The target was putative cysteine-rich repeat secretory protein 14 (CRRSP14) of Arabidopsis thaliana.

Target sequence: LNMNNPYLYHKCSANQGEYKLGSLYKKSLDSGIQQLSKDNEVFRGGFVYMDHTDPNGTLRVYITFQCRGDIYGSHCRSCFATARAELFKRCPRDKAAIIWYDQCFLEFSSISTGGKINYDDNICIDTARARPNAKTHTGDDSVLEFLRLFENLTNIAVTKRNNFVKDVEKPALYAAGEKRFGNKKIYVMVQCTHDLTPRACVECVNHNVRQFQDCYEDKPVGLKKGARVLGRSCNFRFERYPFVNAKTSPNYLKF

Starting nanobody, numbered sequentially along the chain: QVQLQESGGGLVQAGGSLRLSCTTSGFTFSLYAFSWFRQAPGEEREFVGAISYSGEQTNYADSVKGRFTISRDNAKNTFYLQMNSLKTEDTAVYYCAADRSWYFWYESSRYDYWGQGTQVTVSS

Modelled complex:
Amino acid sequence: LNMNNPYLYHKCSANQGEYKLGSLYKKSLDSGIQQLSKDNEVFRGGFVYMDHTDPNGTLRVYITFQCRGDIYGSHCRSCFATARAELFKRCPRDKAAIIWYDQCFLEFSSISTGGKINYDDNICIDTARARPNAKTHTGDDSVLEFLRLFENLTNIAVTKRNNFVKDVEKPALYAAGEKRFGNKKIYVMVQCTHDLTPRACVECVNHNVRQFQDCYEDKPVGLKKGARVLGRSCNFRFERYPFVNAKTSPNYLKF
Amino acid sequence: QVQLQESGGGLVQAGGSLRLSCTTSGFTFSLYAFSWFRQAPGEEREFVGAISYSGEQTNYADSVKGRFTISRDNAKNTFYLQMNSLKTEDTAVYYCAADRSWYFWYESSRYDYWGQGTQVTVSS
């Protein structure tokens, strides 16, 4: 597939062991992935947690898929197809694995993960260095202003419904927005996996942002760099350019 | 060197009020979230309430909601707990805790810095 959806990272989780080619585990995993691929509700809503079992009820595979909160329908399905193909190519025999793309992630596991924060594998990705001659001096590189923006977005994510998904009263657990700092803008997004409670989502984002501070402790958090932290249960991103579709982002915020 | 020091504890009759203070030094106060925990003899520390780095987000344990109020004063590097309508069940050593995060934690193990504690005793 020719997609404008870059690969970000993957992890093959050796601690859950490997499966053999032709095994019941592999057949159950393939069956679950195939069932997911045919479920249009998954791609309309952009999230699924699947507890899938073989016909005899002896093996369980847990599959999580989520699109970024502004991605629905055919774009979400396209990201799933790419993630599915690459995850098995990169982790061909692991019982647990995850792959992140810009627009979605796909994970499977032999251990139940639904509804709980998974703090494993928080990945810091620095999207780009500031351009050498960029004039980024705005007087608004305050760490406090950056943290306030994340605080505001997280509160929206855990309190406001997603108006693009009918008949769901649960908060979107996603928010994106922009804020002007002098003559520049910063663009921000936070998202939790939709199986979390609002409280768990806040805790996950708090951990996720703290990991960012640890990754870049010598650098001011501000307008000169873009970055993201990928977690298994939540992620955040900020950039100096727009990276989500504001028209399809529920509760998009302009400050 | 980071230091947190609680004050304001003491003996009070049920239905009374106390105000605890946590004075801090050795870090940039405005970048930290703070929490109060308490520990009765023979029990584990329990969450009482917390405030985010900005002061805009607070939460409280159900047992103290409506009776306790948390605040912070960045100019004085001080974090407060106002305790009203005290009950004998509130008797404990109260600890302040700090972490360099924009939000706060409910688990005590998440906080890097702790005060020495101040005793609050509520008599019937």
């Amino acid at each position: 597939l020719n997609m404008n959806n870059p690969y970000l990272y993957h992890k093959c989780s050796a601690n859950q062991g490997e499966y053999k080619l032709g095994s019941l585990y592999k057949k159950s995993l393939d069956s679950g992935i195939q069932q997911l691929s045919k479920d249009n509700e998954v791609f309309r809503g952009g999230f699924v947690y699947m507890d899938h079992t073989d016909p005899n009820g002896t093996l369980r595979v847990y599959i999580t898929f989520q699109c970024r909160g502004d991605i629905y329908g055919s774009h979400c399905r396209s990201c799933f197809a790419t993630a599915r193909a690459e995850l098995f190519k990169r982790c061909p025999r692991d019982k647990a694995a995850i792959i992140w793309y810009d627009q979605c992630f796909l994970e499977f596991s032999s251990i139940s993960t639904g509804g709980k924060i998974n703090y494993d594998d928080n990945i810091c990705i620095d999207t780009a260095r500031a351009r050498p001659n960029a004039k980024t001096h705005t007087g608004d590189d305050s760490v406090l202003e950056f943290l306030r923006l994340f605080e505001n977005l997280t509160n929206i994510a855990v309190t406001k419904r997603n108006n693009f998904v009918k008949d769901v009263e649960k908060p979107a657990l996603y928010a994106a927005g922009e804020k002007r700092f002098g003559n520049k803008k910063i663009y921000v997004m936070v998202q939790c996996t939709h199986d979390l409670t609002p409280r768990a989502c806040v805790e996950c984002v708090n951990h996720n942002v703290r990991q960012f501070q640890d990754c870049y402790e010598d650098k001011p958090v501000g307008l000169k760099k873009g970055a993201r932290v990928l977690g298994r249960s939540c992620n955040f991103r900020f950039e100096r350019y727009p990276f989500v579709n504001a028209k399809t982002s529920p509760n998009y915020l302009k400050f | 060197q980071v230091q947190l020091q609680e004050s304001g504890g003491g003996l009070v009759q049920a239905g009374g009020s106390l105000r605890l203070s946590c004075t801090t030094s050795g870090f940039t106060f405005s970048l930290y979230a703070f929490s109060w925990f308490r520990q009765a003899p023979g029990e584990e520390r329990e969450f009482v309430g917390a405030i985010s780095y900005s002061g805009e987000q607070t939460n409280y344990a159900d047992s103290v909601k409506g009776r306790f109020t948390i605040s912070r004063d960045n100019a004085k590097n001080t974090f407060y707990l106002q305790m009203n309508s005290l009950k004998t069940e509130d008797t404990a050593v109260y600890y302040c805790a700090a972490d360099r995060s924009w939000y706060f934690w409910y688990e005590s193990s998440r906080y890097d810095y702790w005060g020495q504690g101040t005793q609050v005793t509520v008599s019937s």

All structures and binding outcomes described here were predicted by computer, and none was measured.

The first candidate carried Y103D in the binder's CDR3. The starting design had no reliable placement on the target, so the tyrosine had no assignable contacts. The candidate scored below the start, which remained the parent, the best design so far. The aspartate version could not be placed either, leaving no structural explanation.

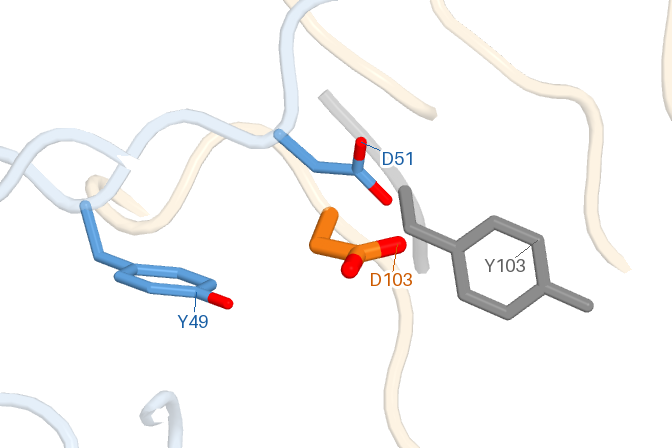
Y103D near target Y49 and D51, with the old binder overlaid on the new pose (old side chain gray, new one orange, target residues blue). Only one of the repeated predictions is pictured each time, with dashes for its possible hydrogen bonds; a bond that most other predictions lack is treated as absent in the text.

The next candidate combined W105S and Y106R, replacing two CDR3 aromatics whose partners were likewise undefined. The modelled interaction got weaker. The binder's position remained uncertain, and the effects of the two swaps could not be separated.

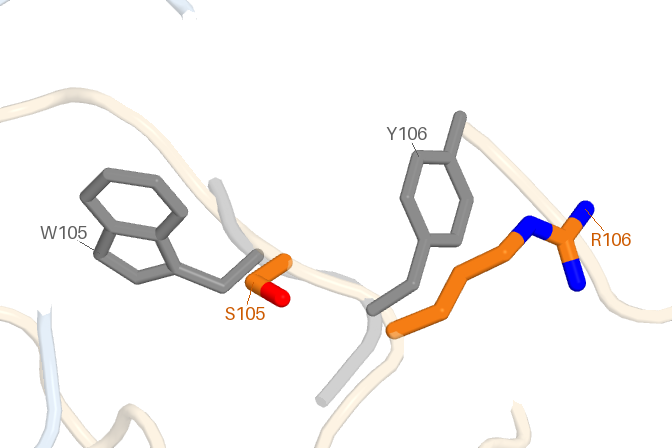
W105S and Y106R, with the old binder overlaid on the new pose and no target residue close enough to draw.

L31Y in CDR1 was then paired with W102Y in CDR3, again with no established contacts for the old residues. This candidate scored far above the start and became the parent. It adopted a well-defined pose on a largely helical surface, where Y31 lay against target D140 and L144 and hydrogen-bonded to D140. Y102 nestled among target L147, F150, E151, N206 and V209 and hydrogen-bonded to T154. Tyrosine's ring and hydroxyl plausibly suited these mixed nonpolar and polar patches, although neither swap could be credited alone.

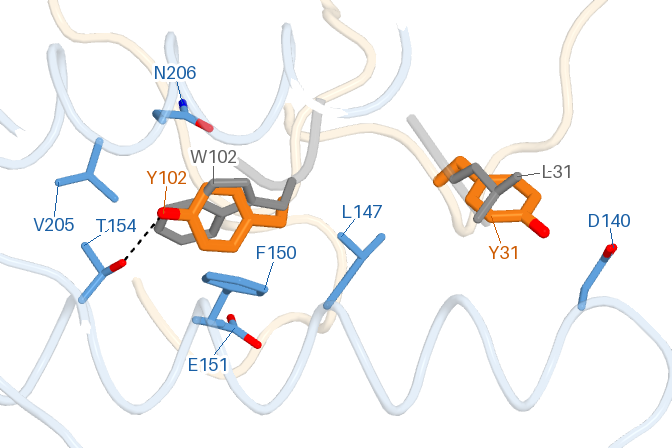
L31Y and W102Y with target D140, L147, F150, E151, T154, V205 and N206.

In CDR2, Q57D replaced a glutamine that rested against target E151 and N155. The modelled interaction became much weaker, and the binder lost its defined pose. A negative charge introduced beside E151 probably caused repulsion.

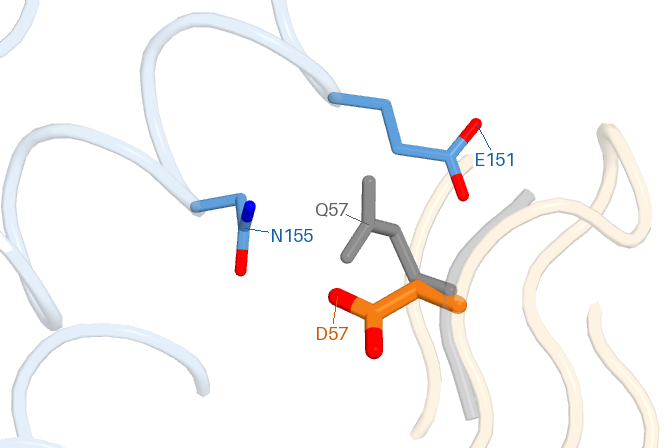
Q57D with target E151 and N155.

W105Y exchanged one aromatic for another at a CDR3 position touching target E203, N206 and H207. The candidate scored far below the parent and could not be placed with confidence. Tryptophan's broad double ring may have covered this stretch of helix in a way that tyrosine could not.

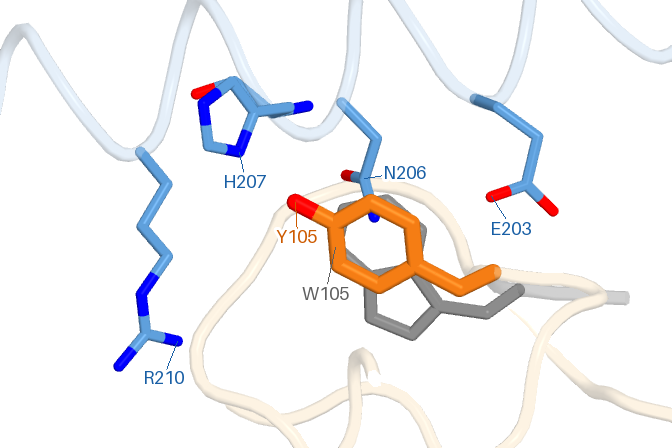
W105Y with target E203, N206, H207 and R210.

Q57N shortened the binder's glutamine beside target E151 and N155 by one carbon. The modelled interaction got stronger, and the swap was carried forward. N57 hydrogen-bonded to E151 while staying against N155. Asparagine is nearly the same size as aspartate, so the contrast with Q57D suggested that the shorter side chain helped only as a neutral amide, able to donate a hydrogen bond to the target's carboxylate.

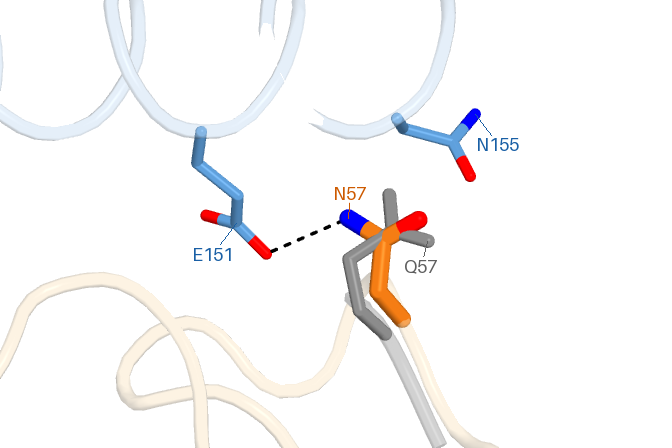
Q57N with target E151 and N155.

Y102H altered the CDR3 tyrosine that sat among target L147, F150, E151, N206 and V209 and hydrogen-bonded to T154. It scored far below the parent. No dependable pose emerged, perhaps because histidine's smaller, more polar ring was a poor match for the nonpolar side chains of this patch.

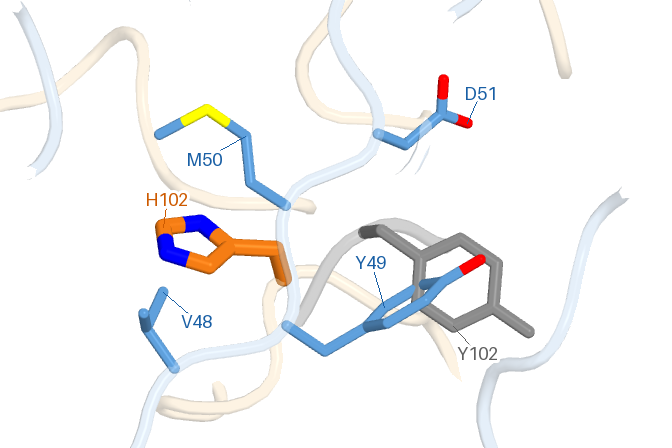
Y102H near target V48, Y49, M50 and D51, with the old binder overlaid on the new pose.

Further along CDR3, Y106Q replaced a tyrosine that lay across target R199, V202 and E203, with a backbone hydrogen bond to E203. The modelled interaction weakened sharply, and the binder's placement became uncertain. Glutamine could in principle make the same backbone bond, so the likelier loss was the ring's packing against the valine and the aliphatic stems of its charged neighbours.

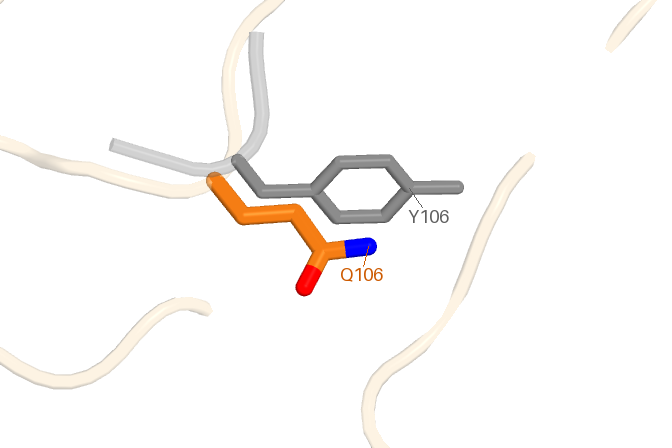
Y106Q, with the old binder overlaid on the new pose and no target residue within drawing range.

Y53M changed a CDR2 tyrosine that contacted target L144, L147, R148 and E151 and hydrogen-bonded to the backbone of L144 and R148. The candidate scored about level with the parent, which was retained. M53 only grazed L147 and R148, and binder Y31 lost contact with target D140. However, binder F47 now met target R199, and N57 gained a hydrogen bond to target N155. These gains may have offset the losses.

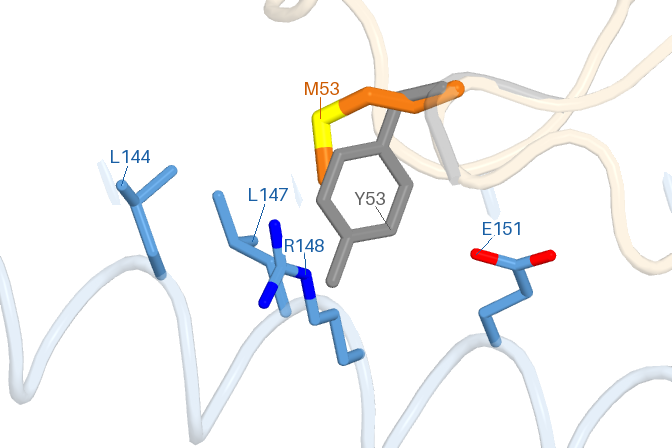
Y53M with target L144, L147, R148 and E151.

Y53W put a larger ring in place of the same tyrosine, against target L144, L147, R148 and E151. This candidate scored above the parent and replaced it. W53 covered L144, L147 and R148 and hydrogen-bonded to E151. Elsewhere, binder N59 and Y103 gained hydrogen bonds to target R199 and N155 respectively, and Y102 settled against T154, while Y31 lost its contacts with D140 and L144. The indole probably helped by combining a wide nonpolar face with a donor for E151, although the surrounding adjustments may also have contributed.

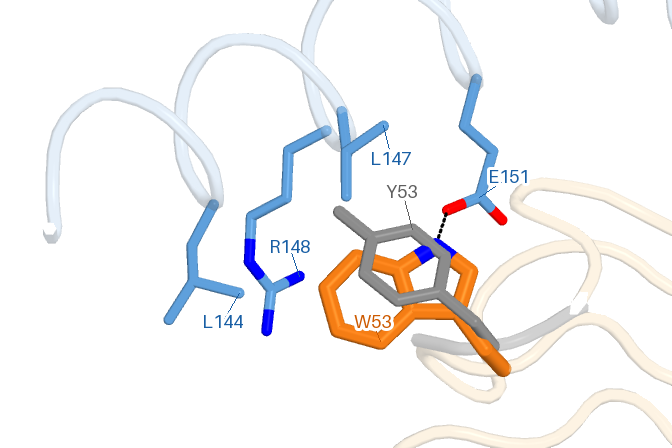
Y53W with target L144, L147, R148 and E151.

The adjacent CDR2 swap, S52Y, replaced a serine that hydrogen-bonded to target E151. A much weaker modelled interaction followed, with no reliable pose. There was probably too little room for a ring where the loop approached E151.

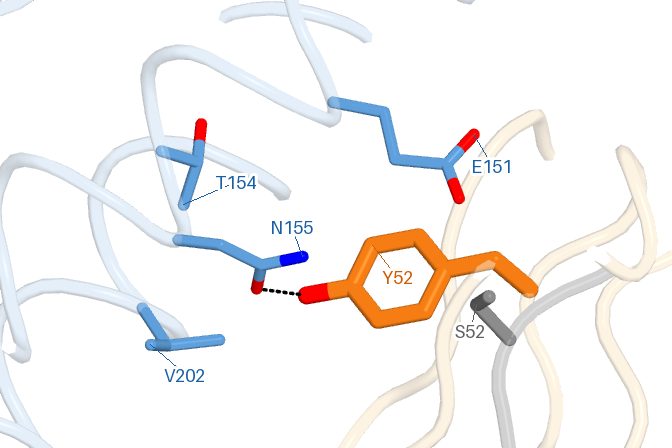
S52Y with target E151, T154, N155 and V202.

N59E introduced an acid in place of the CDR2 asparagine that hydrogen-bonded to target R199. The candidate scored below the parent. E59 nevertheless formed a salt bridge with R199, binder Y31 regained contact with target D140 and L144, and Y102 reached target V205, while Y103 lost its hydrogen bond to N155. The contacts did not readily explain the decline, though accommodating the longer side chain may have shifted the binder unfavourably.

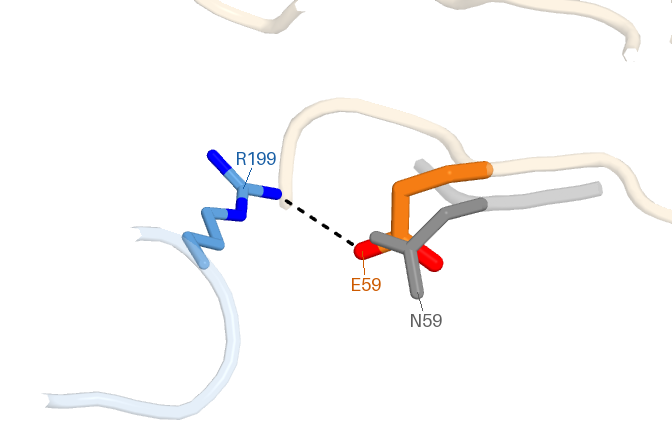
N59E with target R199.

N59D exchanged that same asparagine, still hydrogen-bonded to target R199 in the parent, for the shorter acid. The modelled interaction strengthened, making this candidate the new parent. D59 formed a salt bridge with R199, and binder Y106 gained packing against target E203. Since both acids made the bridge, aspartate's advantage probably lay in adding the charge while preserving asparagine's reach.

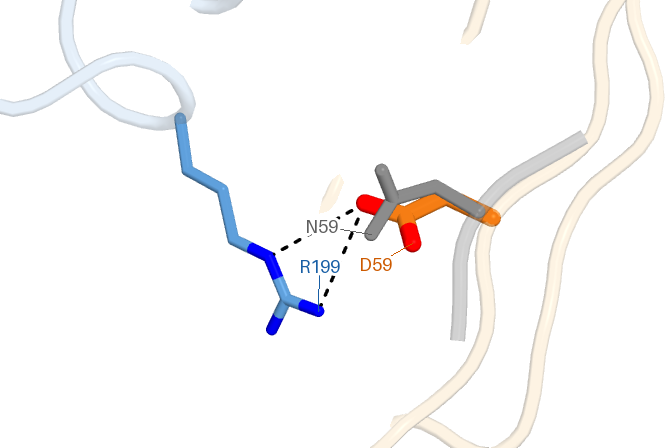
N59D with target R199.

S52H and D59W were introduced together, replacing the serine bonded to target E151 and the aspartate paired with target R199. The candidate scored far below the parent and had no settled position on the target. Crowding near E151 and removal of the salt bridge were both plausible causes, which this candidate could not distinguish.

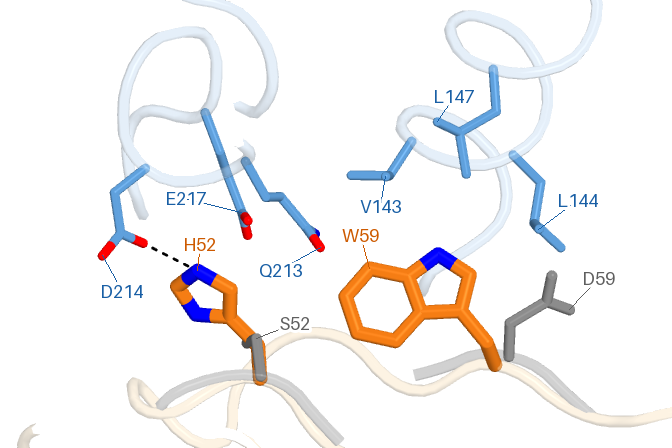
S52H and D59W with target V143, L144, L147, Q213, D214 and E217, the old binder overlaid on the new pose.

Y102T substituted a small hydroxyl-bearing residue for the tyrosine that touched target L147, F150, E151, T154, N206 and V209. The modelled interaction got weaker. T102 still met L147, F150 and E151 but no longer reached T154, N206 or V209. Binder S101 lost its hydrogen bond to N206, Y103 traded packing on target N155 for a backbone hydrogen bond to N206, and binder D112 gained a salt bridge with target R210. Threonine apparently filled only part of the space occupied by tyrosine. Why it was tolerated better than histidine was unclear.

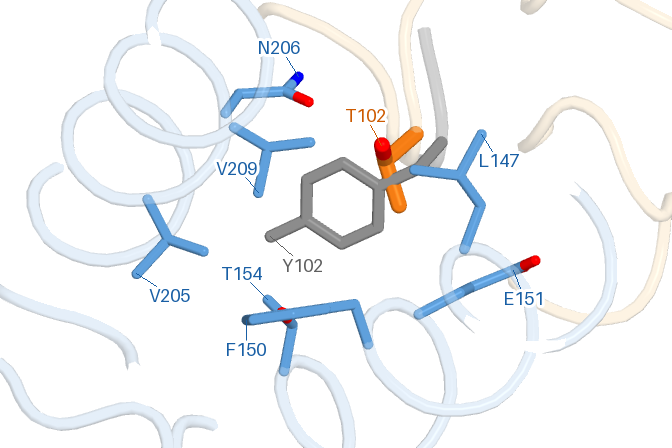
Y102T with target L147, F150, E151, T154, V205, N206 and V209.

S52H was also made alone, changing the serine that hydrogen-bonded to target E151 while leaving binder D59 intact. It scored far below the parent, with no trustworthy pose. Histidine here was therefore sufficient for a large loss, and the separate effect of D59W remained unknown. Together with S52Y, the result suggested a tight space suited to a small hydrogen-bonding residue.

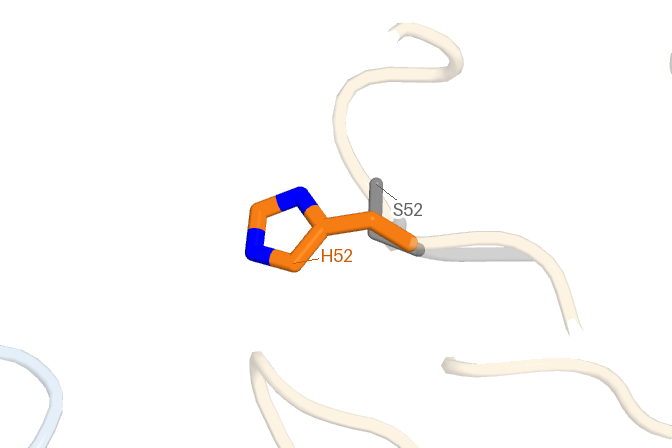
S52H, with the old binder overlaid on the new pose and no target residue near enough to show.

The best design overall was the N59D candidate, which carried L31Y, Y53W, Q57N, N59D and W102Y. It scored far above the start and had a confidently predicted interface.

Final sequence: QVQLQESGGGLVQAGGSLRLSCTTSGFTFSYYAFSWFRQAPGEEREFVGAISWSGENTDYADSVKGRFTISRDNAKNTFYLQMNSLKTEDTAVYYCAADRSYYFWYESSRYDYWGQGTQVTVSS

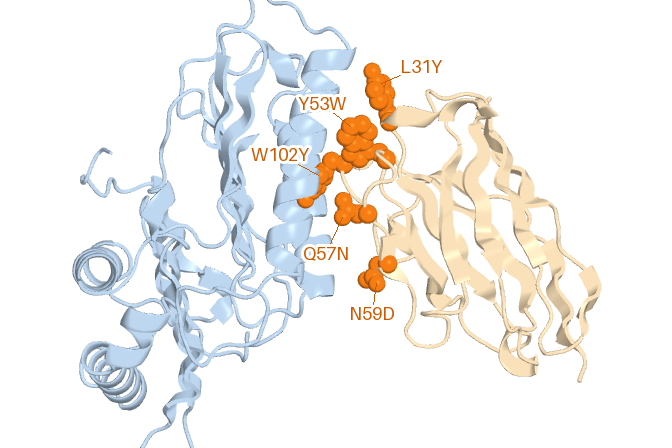
The final complex, with the target pale blue, the binder pale orange and the side chains that differ from the start as orange spheres.

The predictions favoured a binder that laid CDR3 aromatics across the target's helices: tyrosine at 102 in the patch around L147, F150 and T154, tryptophan at 105 against E203, N206 and H207, and tyrosine at 106 over R199 and V202. Binder Y103 extended this surface to target N155. In CDR1, Y31 touched target L144 in the final model, but its own contribution was never isolated.

In CDR2, the predictions favoured neutral hydrogen-bond donors around target E151, namely a small serine at 52, tryptophan at 53 and asparagine at 57. Position 53 was comparatively tolerant, since methionine matched tyrosine there. Complementary charges completed the interface, with a short acid at 59 facing target R199. Binder E56, D99 and R110 also paired with target R148, R210 and E203 respectively, although these positions were not varied. The changes to avoid, according to the predictions, were bulky rings at 52, a negative charge at 57, the longer acid at 59, and smaller replacements for the aromatics at 102, 105 and 106.